# Substitutions in a minibinder against a PolyVal metallopeptidase domain protein

The target is a PolyVal metallopeptidase superfamily domain protein from Caudoviricetes: MERQELYIEKYDWHILLFLDYSCDYLNEVLDAMDKLKCGSKSYDIAYDNLSSCSINTGLTFSDYISRTSVIVISITNSEKEFLKSYHHELGHCAVHICQFYGIPLEGEEVQYLGQDLVDRTWDIAKIFLCDCDCCKNKRNEKKRDFEGNESHEK

The starting binder has 69 residues: DRAALEAEAKDLARQRVRIIARYNGWDDPVDEDGERGFFMFDGPPVDIDDPEFKRLIKRYLEVRARLRQ

In silico complex, binder last:
Amino acid sequence: MERQELYIEKYDWHILLFLDYSCDYLNEVLDAMDKLKCGSKSYDIAYDNLSSCSINTGLTFSDYISRTSVIVISITNSEKEFLKSYHHELGHCAVHICQFYGIPLEGEEVQYLGQDLVDRTWDIAKIFLCDCDCCKNKRNEKKRDFEGNESHEK
Amino acid sequence: DRAALEAEAKDLARQRVRIIARYNGWDDPVDEDGERGFFMFDGPPVDIDDPEFKRLIKRYLEVRARLRQ
């Protein structure tokens, strides 16, 4: 699992990014959320989502008091599925920031913020967008380990 | 002073997050000690055309500008 911390100066916003999440990292992600003092209901929703051990999915949550977002992109079975999750979750984060500041969500600013999030996260994210044979084989190994597992062995 | 401005910024954020939750039909996101805020996982975003919300944003930005001095 790759980890990145960001600070977006224009919006005074903090982001904790987790890429290639699997259930093996559940406690680390939950600990990060607890340090943000997230409410118990939000923690329970995140626990239910993250503990499902699903692939090809993600999670974005934002604490508006601390101005911090946590973005989790799970293991994916293709570079296309990673791109879909990456786009989706960065989009949520951009919308959360703009909604907090009352910036019109149908305007250009939310789109440029989404682009800025891509620029800031690209060096880590591009690792998962490769479709070479080596990367395809690694994804197939991860997929087999989770889909064929009796849940808690992997 | 800086401590007073930081407390005001937190209070302005609490008020705004409650308005956001009301417009989205969610329960009050602010916990009993006021240190935790709203979380948004899914759902269509809602533009908030509310004079009180806009007023709170304006004051929040003024407070932040003073904190950066």

The binder meets the target with two helices and the long loop between them. Its helices lie against target Tyr64, Ile65, Phe100 and Tyr101, while its loop runs past target Cys38 to Ile45, the Leu59 to Asp63 strand and the helix bearing His92 and His96.

All structures and binding outcomes here come from computation, not measurement. Each trial alters the baseline, meaning the best design so far.

## Trial 1: Asn24Gln + Arg36Glu + Gly37Ala + Ile48Ser

Would this variant bind less well than the starting design?

Result: No, it is predicted to bind better, and it becomes the baseline. In the binder loop, Arg36 hydrogen bonds to the backbone of target Lys37 and Cys38. Glu36 instead bonds to the backbone of target Gly39, Ser40 and Lys41, and to Ser42. A helix begins here, and its exposed NH groups suit a carboxylate.

Binder Ala37 keeps a backbone bond to target Asp63, adds one to Tyr64 and touches Ile65. Binder positions 24 and 48 make little or no contact. No single substitution can take the credit.

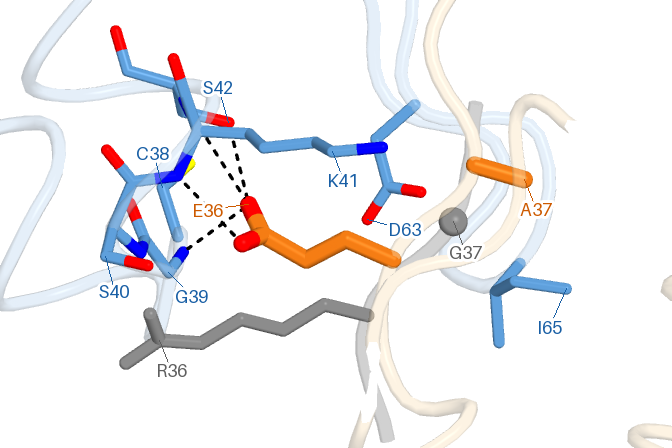
Arg36Glu + Gly37Ala near target Gly39 to Ser42, Asp63 and Ile65, with old side chains gray, new ones orange and target residues blue. Throughout, dashed lines are the polar contacts of just the one model drawn; some don't hold up in repeat predictions, and the text doesn't count them.

## Trial 2: Phe38Val

How does Phe38Val stack up against the baseline?

Result: Far ahead in predicted binding, so it is carried forward. This loop residue still meets target Lys41, Ser42, Ile45, Phe61 and Asp63, losing only Ser62. Binder Glu36 gains contact with target Lys41, and binder Pro45 with target Leu105. The smaller side chain may let the loop settle more snugly.

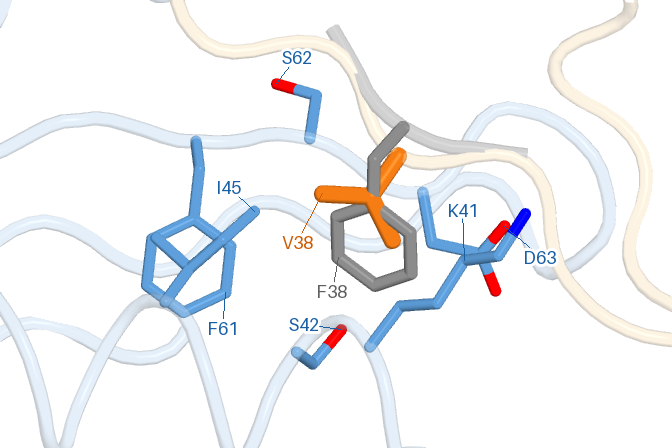
Phe38Val among target Lys41, Ile45, Phe61 and Asp63.

## Trial 3: Pro44Gln

Is binding stronger or weaker with Pro44Gln?

Result: Weaker, by prediction. The loop proline only grazes target Gln99, and glutamine finds no steady partner. Neighboring binder Gly43 loses its backbone bond to target Gln99, suggesting that proline's rigid ring helps shape the loop.

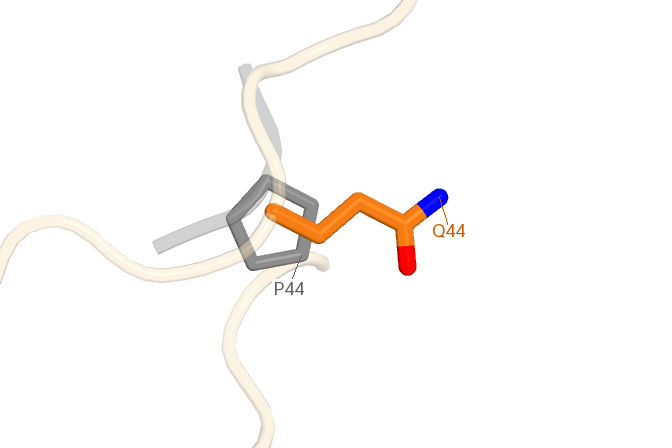
Pro44Gln, with no target residue close enough to draw.

## Trial 4: Glu36Lys

Would Glu36Lys bind less well than the baseline?

Result: Yes, far less well in the model. Lysine rests against target Leu36, Lys37 and Asp63 but loses glutamate's hydrogen bonds to target Gly39 through Ser42. A positive amine cannot accept bonds from backbone NH groups, which probably explains the drop.

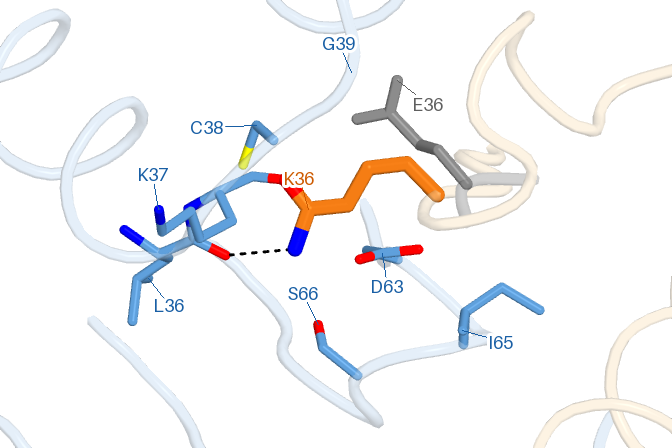
Glu36Lys beside target Leu36, Lys37, Gly39 and Asp63.

## Trial 5: Val17Ala + Val30Ile + Phe39Tyr + Met40Lys

How does this combination compare with the baseline?

Result: Behind it in predicted binding. On the binder's first helix, Ala17 keeps target Tyr64 but loses Phe100. In the loop, Lys40 trades methionine's contact with target Ile45 for a hydrogen bond to Asn49. Binder Tyr39 adds contact with target His96, and binder position 30 stays peripheral. Lost nonpolar packing may outweigh the additions, though no substitution is isolated.

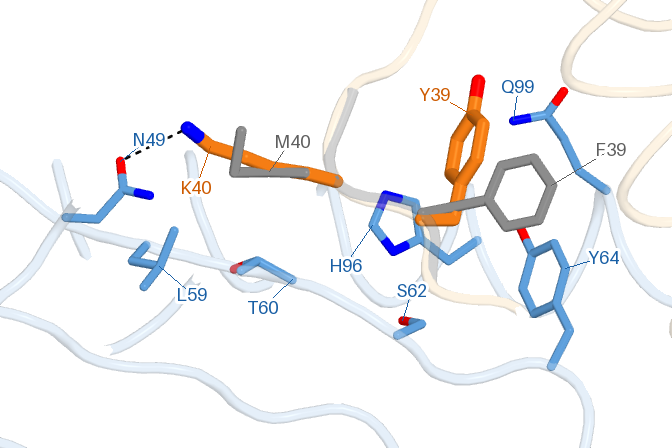
Met40Lys + Phe39Tyr near target Asn49, Leu59, Tyr64 and His96.

## Trial 6: Ala13Val + Phe39Leu + Tyr60His + Arg64Gly

Which word fits this variant's binding, stronger or weaker?

Result: Much weaker, as computed. On the binder's second helix, His60 loses tyrosine's hydrogen bond to target Arg67 and its contact with Tyr101. Binder Gly64 gives up the salt bridge to target Asp12 and may loosen the helix. Binder Val13 adds contact with target Tyr64, while binder Leu39 keeps the earlier contacts. The blame cannot be apportioned.

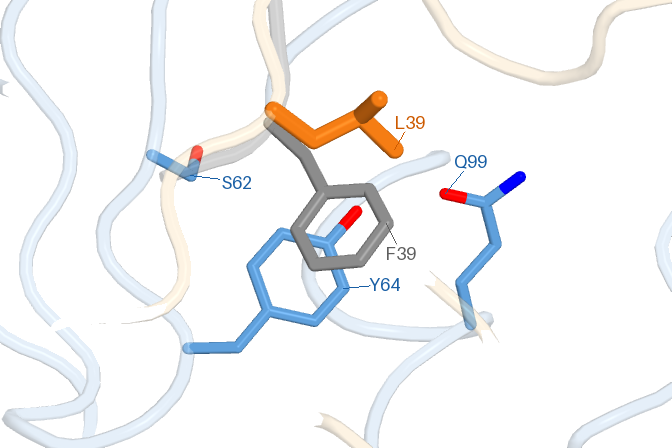
Phe39Leu beside target Ser62, Tyr64 and Gln99.

## Trial 7: Glu36Arg + Val38Tyr + Met40Val + Pro45Lys

Would these substitutions weaken binding?

Result: Yes, predicted binding is far poorer. The variant cannot be placed reliably on the target, so its contacts are unknown. All four changes lie in the binder loop, replacing residues that engage target Gly39 to Ser42, Ile45, Phe61 and Leu105.

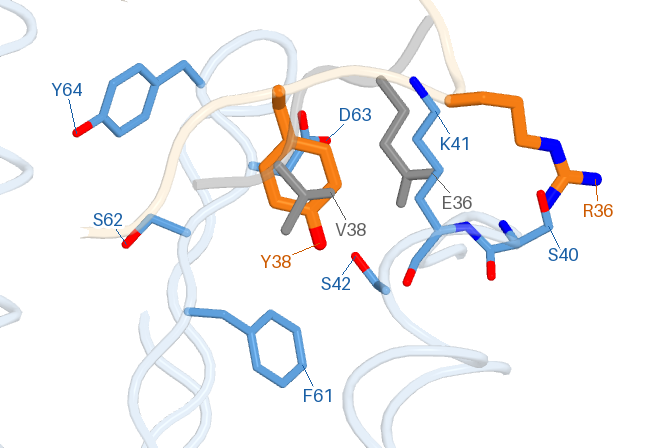
Val38Tyr + Glu36Arg laid onto the baseline's pose, near target Lys41, Ser42, Phe61 and Asp63.

## Trial 8: Arg16Met

Where does Arg16Met stand against the baseline?

Result: Ahead in predicted binding, and it joins the baseline. This first-helix residue loses a hydrogen bond to the backbone of target Phe100 but still lies against that residue, which binder Ile20 now reaches too. An uncharged, nonpolar side chain may suit this aromatic patch better.

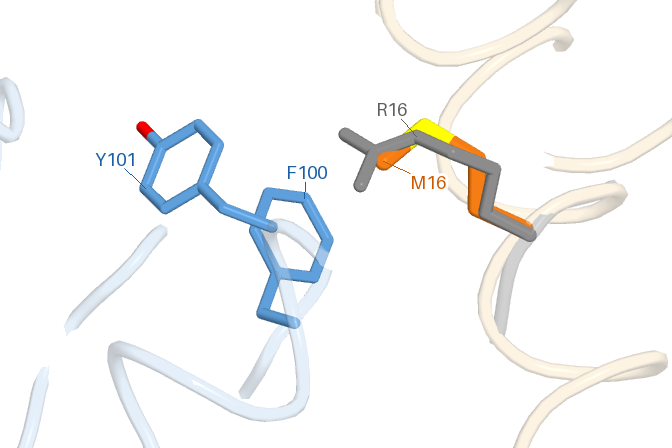
Arg16Met beside target Phe100 and Tyr101.

## Trial 9: Lys10Phe

Does Lys10Phe make binding stronger or weaker?

Result: Much weaker in the model. On the first helix, lysine merely brushes target Ile65, whereas phenylalanine presses against it. Despite other added contacts, binder Val17 loses target Phe100, and binder Met40 loses its backbone bond to target His96. The ring may nudge the binder out of position.

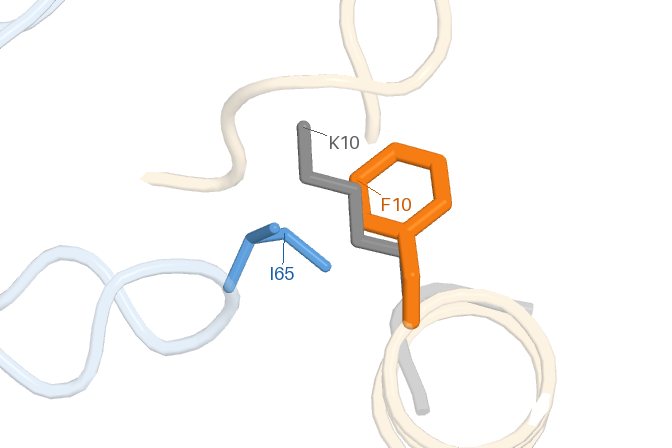
Lys10Phe next to target Ile65.

## Trial 10: Phe41Ile

Would Phe41Ile bind less well than the baseline?

Result: No, it is expected to bind about as well, and the baseline stands. Either loop side chain only skims target His96 and Gln99, so the ring appears dispensable here.

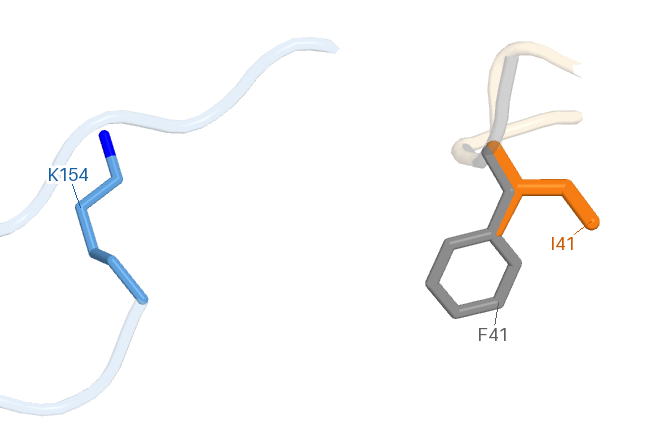
Phe41Ile with target Lys154.

## Trial 11: Ala37Asp

How does Ala37Asp fare against the baseline?

Result: Far behind in computed binding. Aspartate touches target Tyr64 but loses alanine's backbone bonds to target Asp63 and Tyr64 and its contact with Ile65. Adjacent binder Glu36 also loses some bonds. Extra bulk probably displaces the loop, perhaps aided by repulsion from target Asp63.

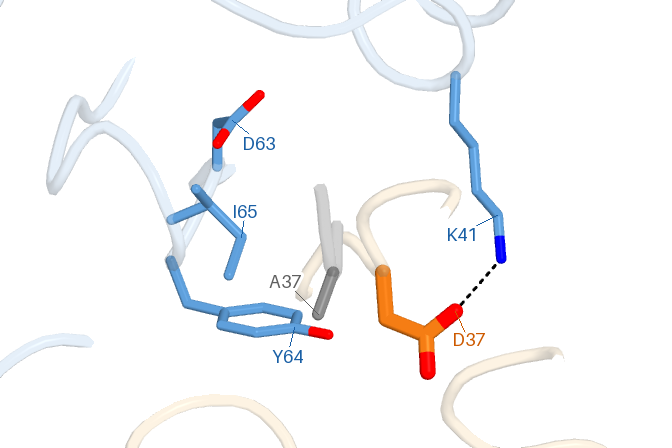
Ala37Asp near target Lys41, Asp63, Tyr64 and Ile65.

## Trial 12: Lys10Arg + Ala37Leu + Phe39Leu + Leu61Ala

Stronger or weaker binding with this set?

Result: Much weaker, by prediction. Binder Leu37 lacks the backbone bonds to target Asp63 and Tyr64, and binder Ala61 no longer reaches target Tyr101. Binder Arg10 settles against target Ile65, while binder Leu39 preserves the earlier contacts. Crowding at position 37 is plausible, but the other substitutions may contribute.

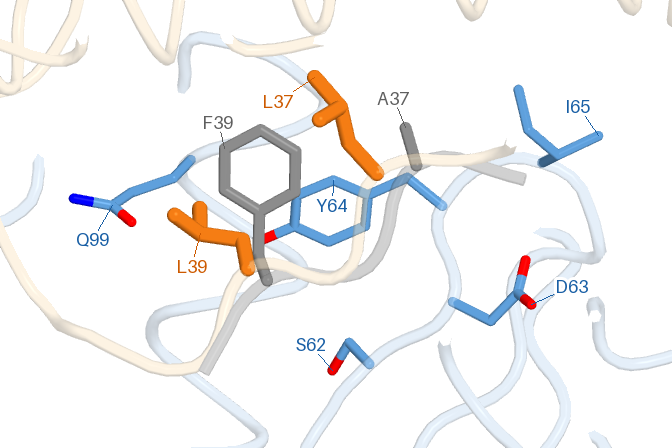
Ala37Leu + Phe39Leu along target Ser62 to Ile65.

## Trial 13: Glu36Phe

Would Glu36Phe hold the target less well?

Result: Yes, far less well, as modelled. The ring stays against target Asp63 but cannot replace the hydrogen bonds to target Gly39 through Ser42. Those bonds seem to matter more than relieving the like-charge pairing of glutamate with target Asp63.

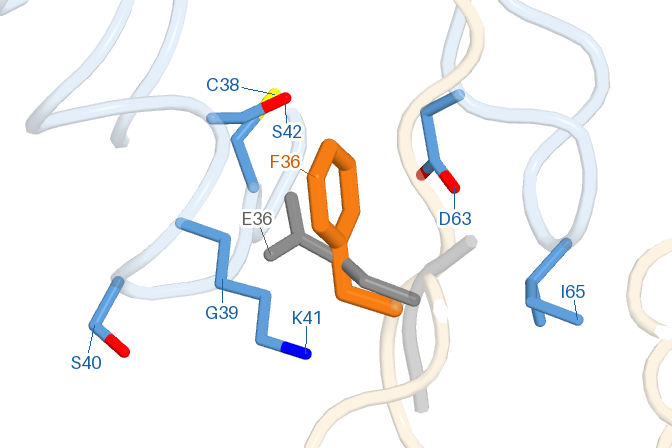
Glu36Phe beside target Gly39 to Ser42 and Asp63.

## Trial 14: Phe53Tyr

How does Phe53Tyr stack up against the baseline?

Result: Roughly level in predicted binding, so it is not kept. This second-helix residue exchanges contact with target Gly102 for a hydrogen bond to the backbone of target Phe100, apparently an even trade.

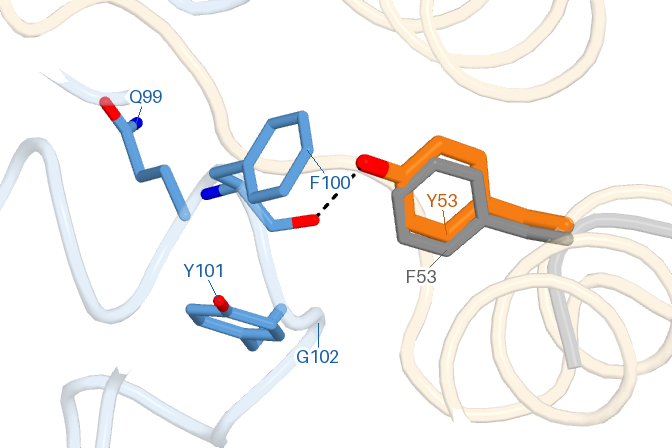
Phe53Tyr near target Gln99 to Gly102.

## Trial 15: Ala37Val

Is binding stronger or weaker with Ala37Val?

Result: Much weaker, as computed. Valine loses the backbone bonds to target Asp63 and Tyr64 and scarcely reaches Ile65. Since even this modest, uncharged enlargement is costly, limited room is the likeliest explanation shared by aspartate, leucine and valine.

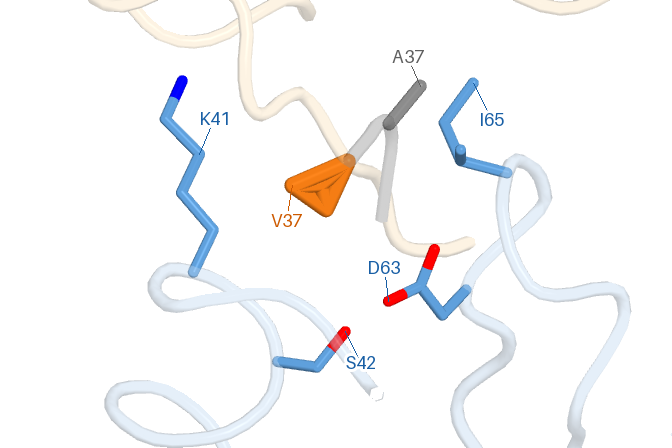
Ala37Val near target Lys41, Ser42, Asp63 and Ile65.

## Trial 16: Arg64Leu

Would Arg64Leu bind less well than the baseline?

Result: No, about as well by prediction, and arginine stays. On the second helix, leucine loses the salt bridge to target Asp12 but rests against target Arg67 without the former like-charge pairing. These effects may cancel.

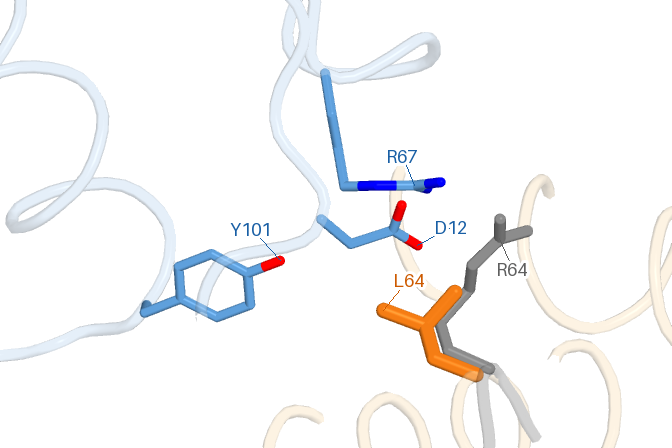
Arg64Leu near target Asp12, Arg67 and Tyr101.

## Trial 17: Arg68Met

How does Arg68Met compare with the baseline?

Result: Roughly level in modelled binding, leaving the baseline unchanged. Near the binder's end, methionine gives up a salt bridge to target Asp12 and only grazes target Tyr7 and Asp12. That bridge seems to add little, perhaps because binder Arg64 has the same partner.

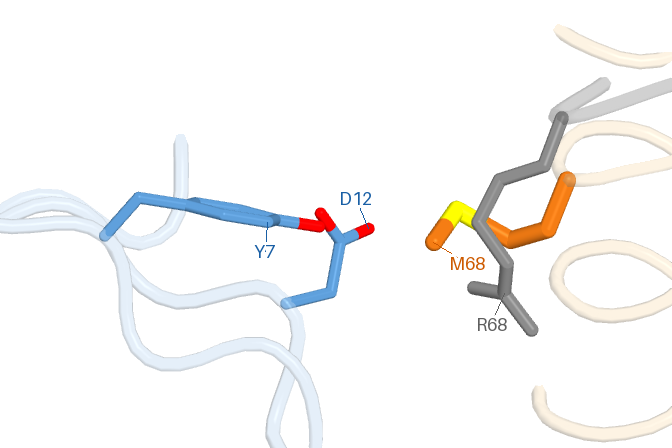
Arg68Met beside target Tyr7 and Asp12.

## The final design: Arg16Met + Asn24Gln + Arg36Glu + Gly37Ala + Phe38Val + Ile48Ser

The best design combines trials 1, 2 and 8 and is predicted to bind far better than the start, with a confidently modelled interface.

Its sequence is: DRAALEAEAKDLARQMVRIIARYQGWDDPVDEDGEEAVFMFDGPPVDSDDPEFKRLIKRYLEVRARLRQ

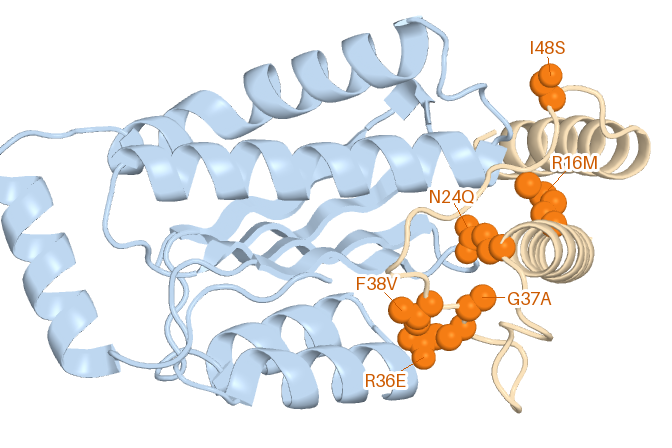
The final complex, with the target pale blue, the binder pale orange and side chains that differ from the start as orange spheres.

## What does this target want from a binder?

The predictions favor a closely fitted binder loop. Glu36 bonds to the start of the target helix at Ser40, a small Ala37 allows backbone pairing with target Tyr64, and a compact Val38 meets target Ile45 and Phe61. Binder Phe39 extends the pairing to target Ser62, binder Met40 adds nonpolar packing, and Pro44 probably holds the loop's shape.

On the binder helices, they favor nonpolar residues at 13, 16, 17 and 20 around target Phe100. Binder Ile57, Tyr60 and Leu61 cover target Tyr101, although none is tested alone. Binder positions 41, 53, 64 and 68 each tolerate the single substitution tried.

The predictions argue against positive or aromatic residues at binder position 36, anything larger than alanine at 37, phenylalanine at 10 or 38, and glutamine at 44. A new side-chain contact appears to be a poor bargain when it disturbs the pairing of the loop with the target strand.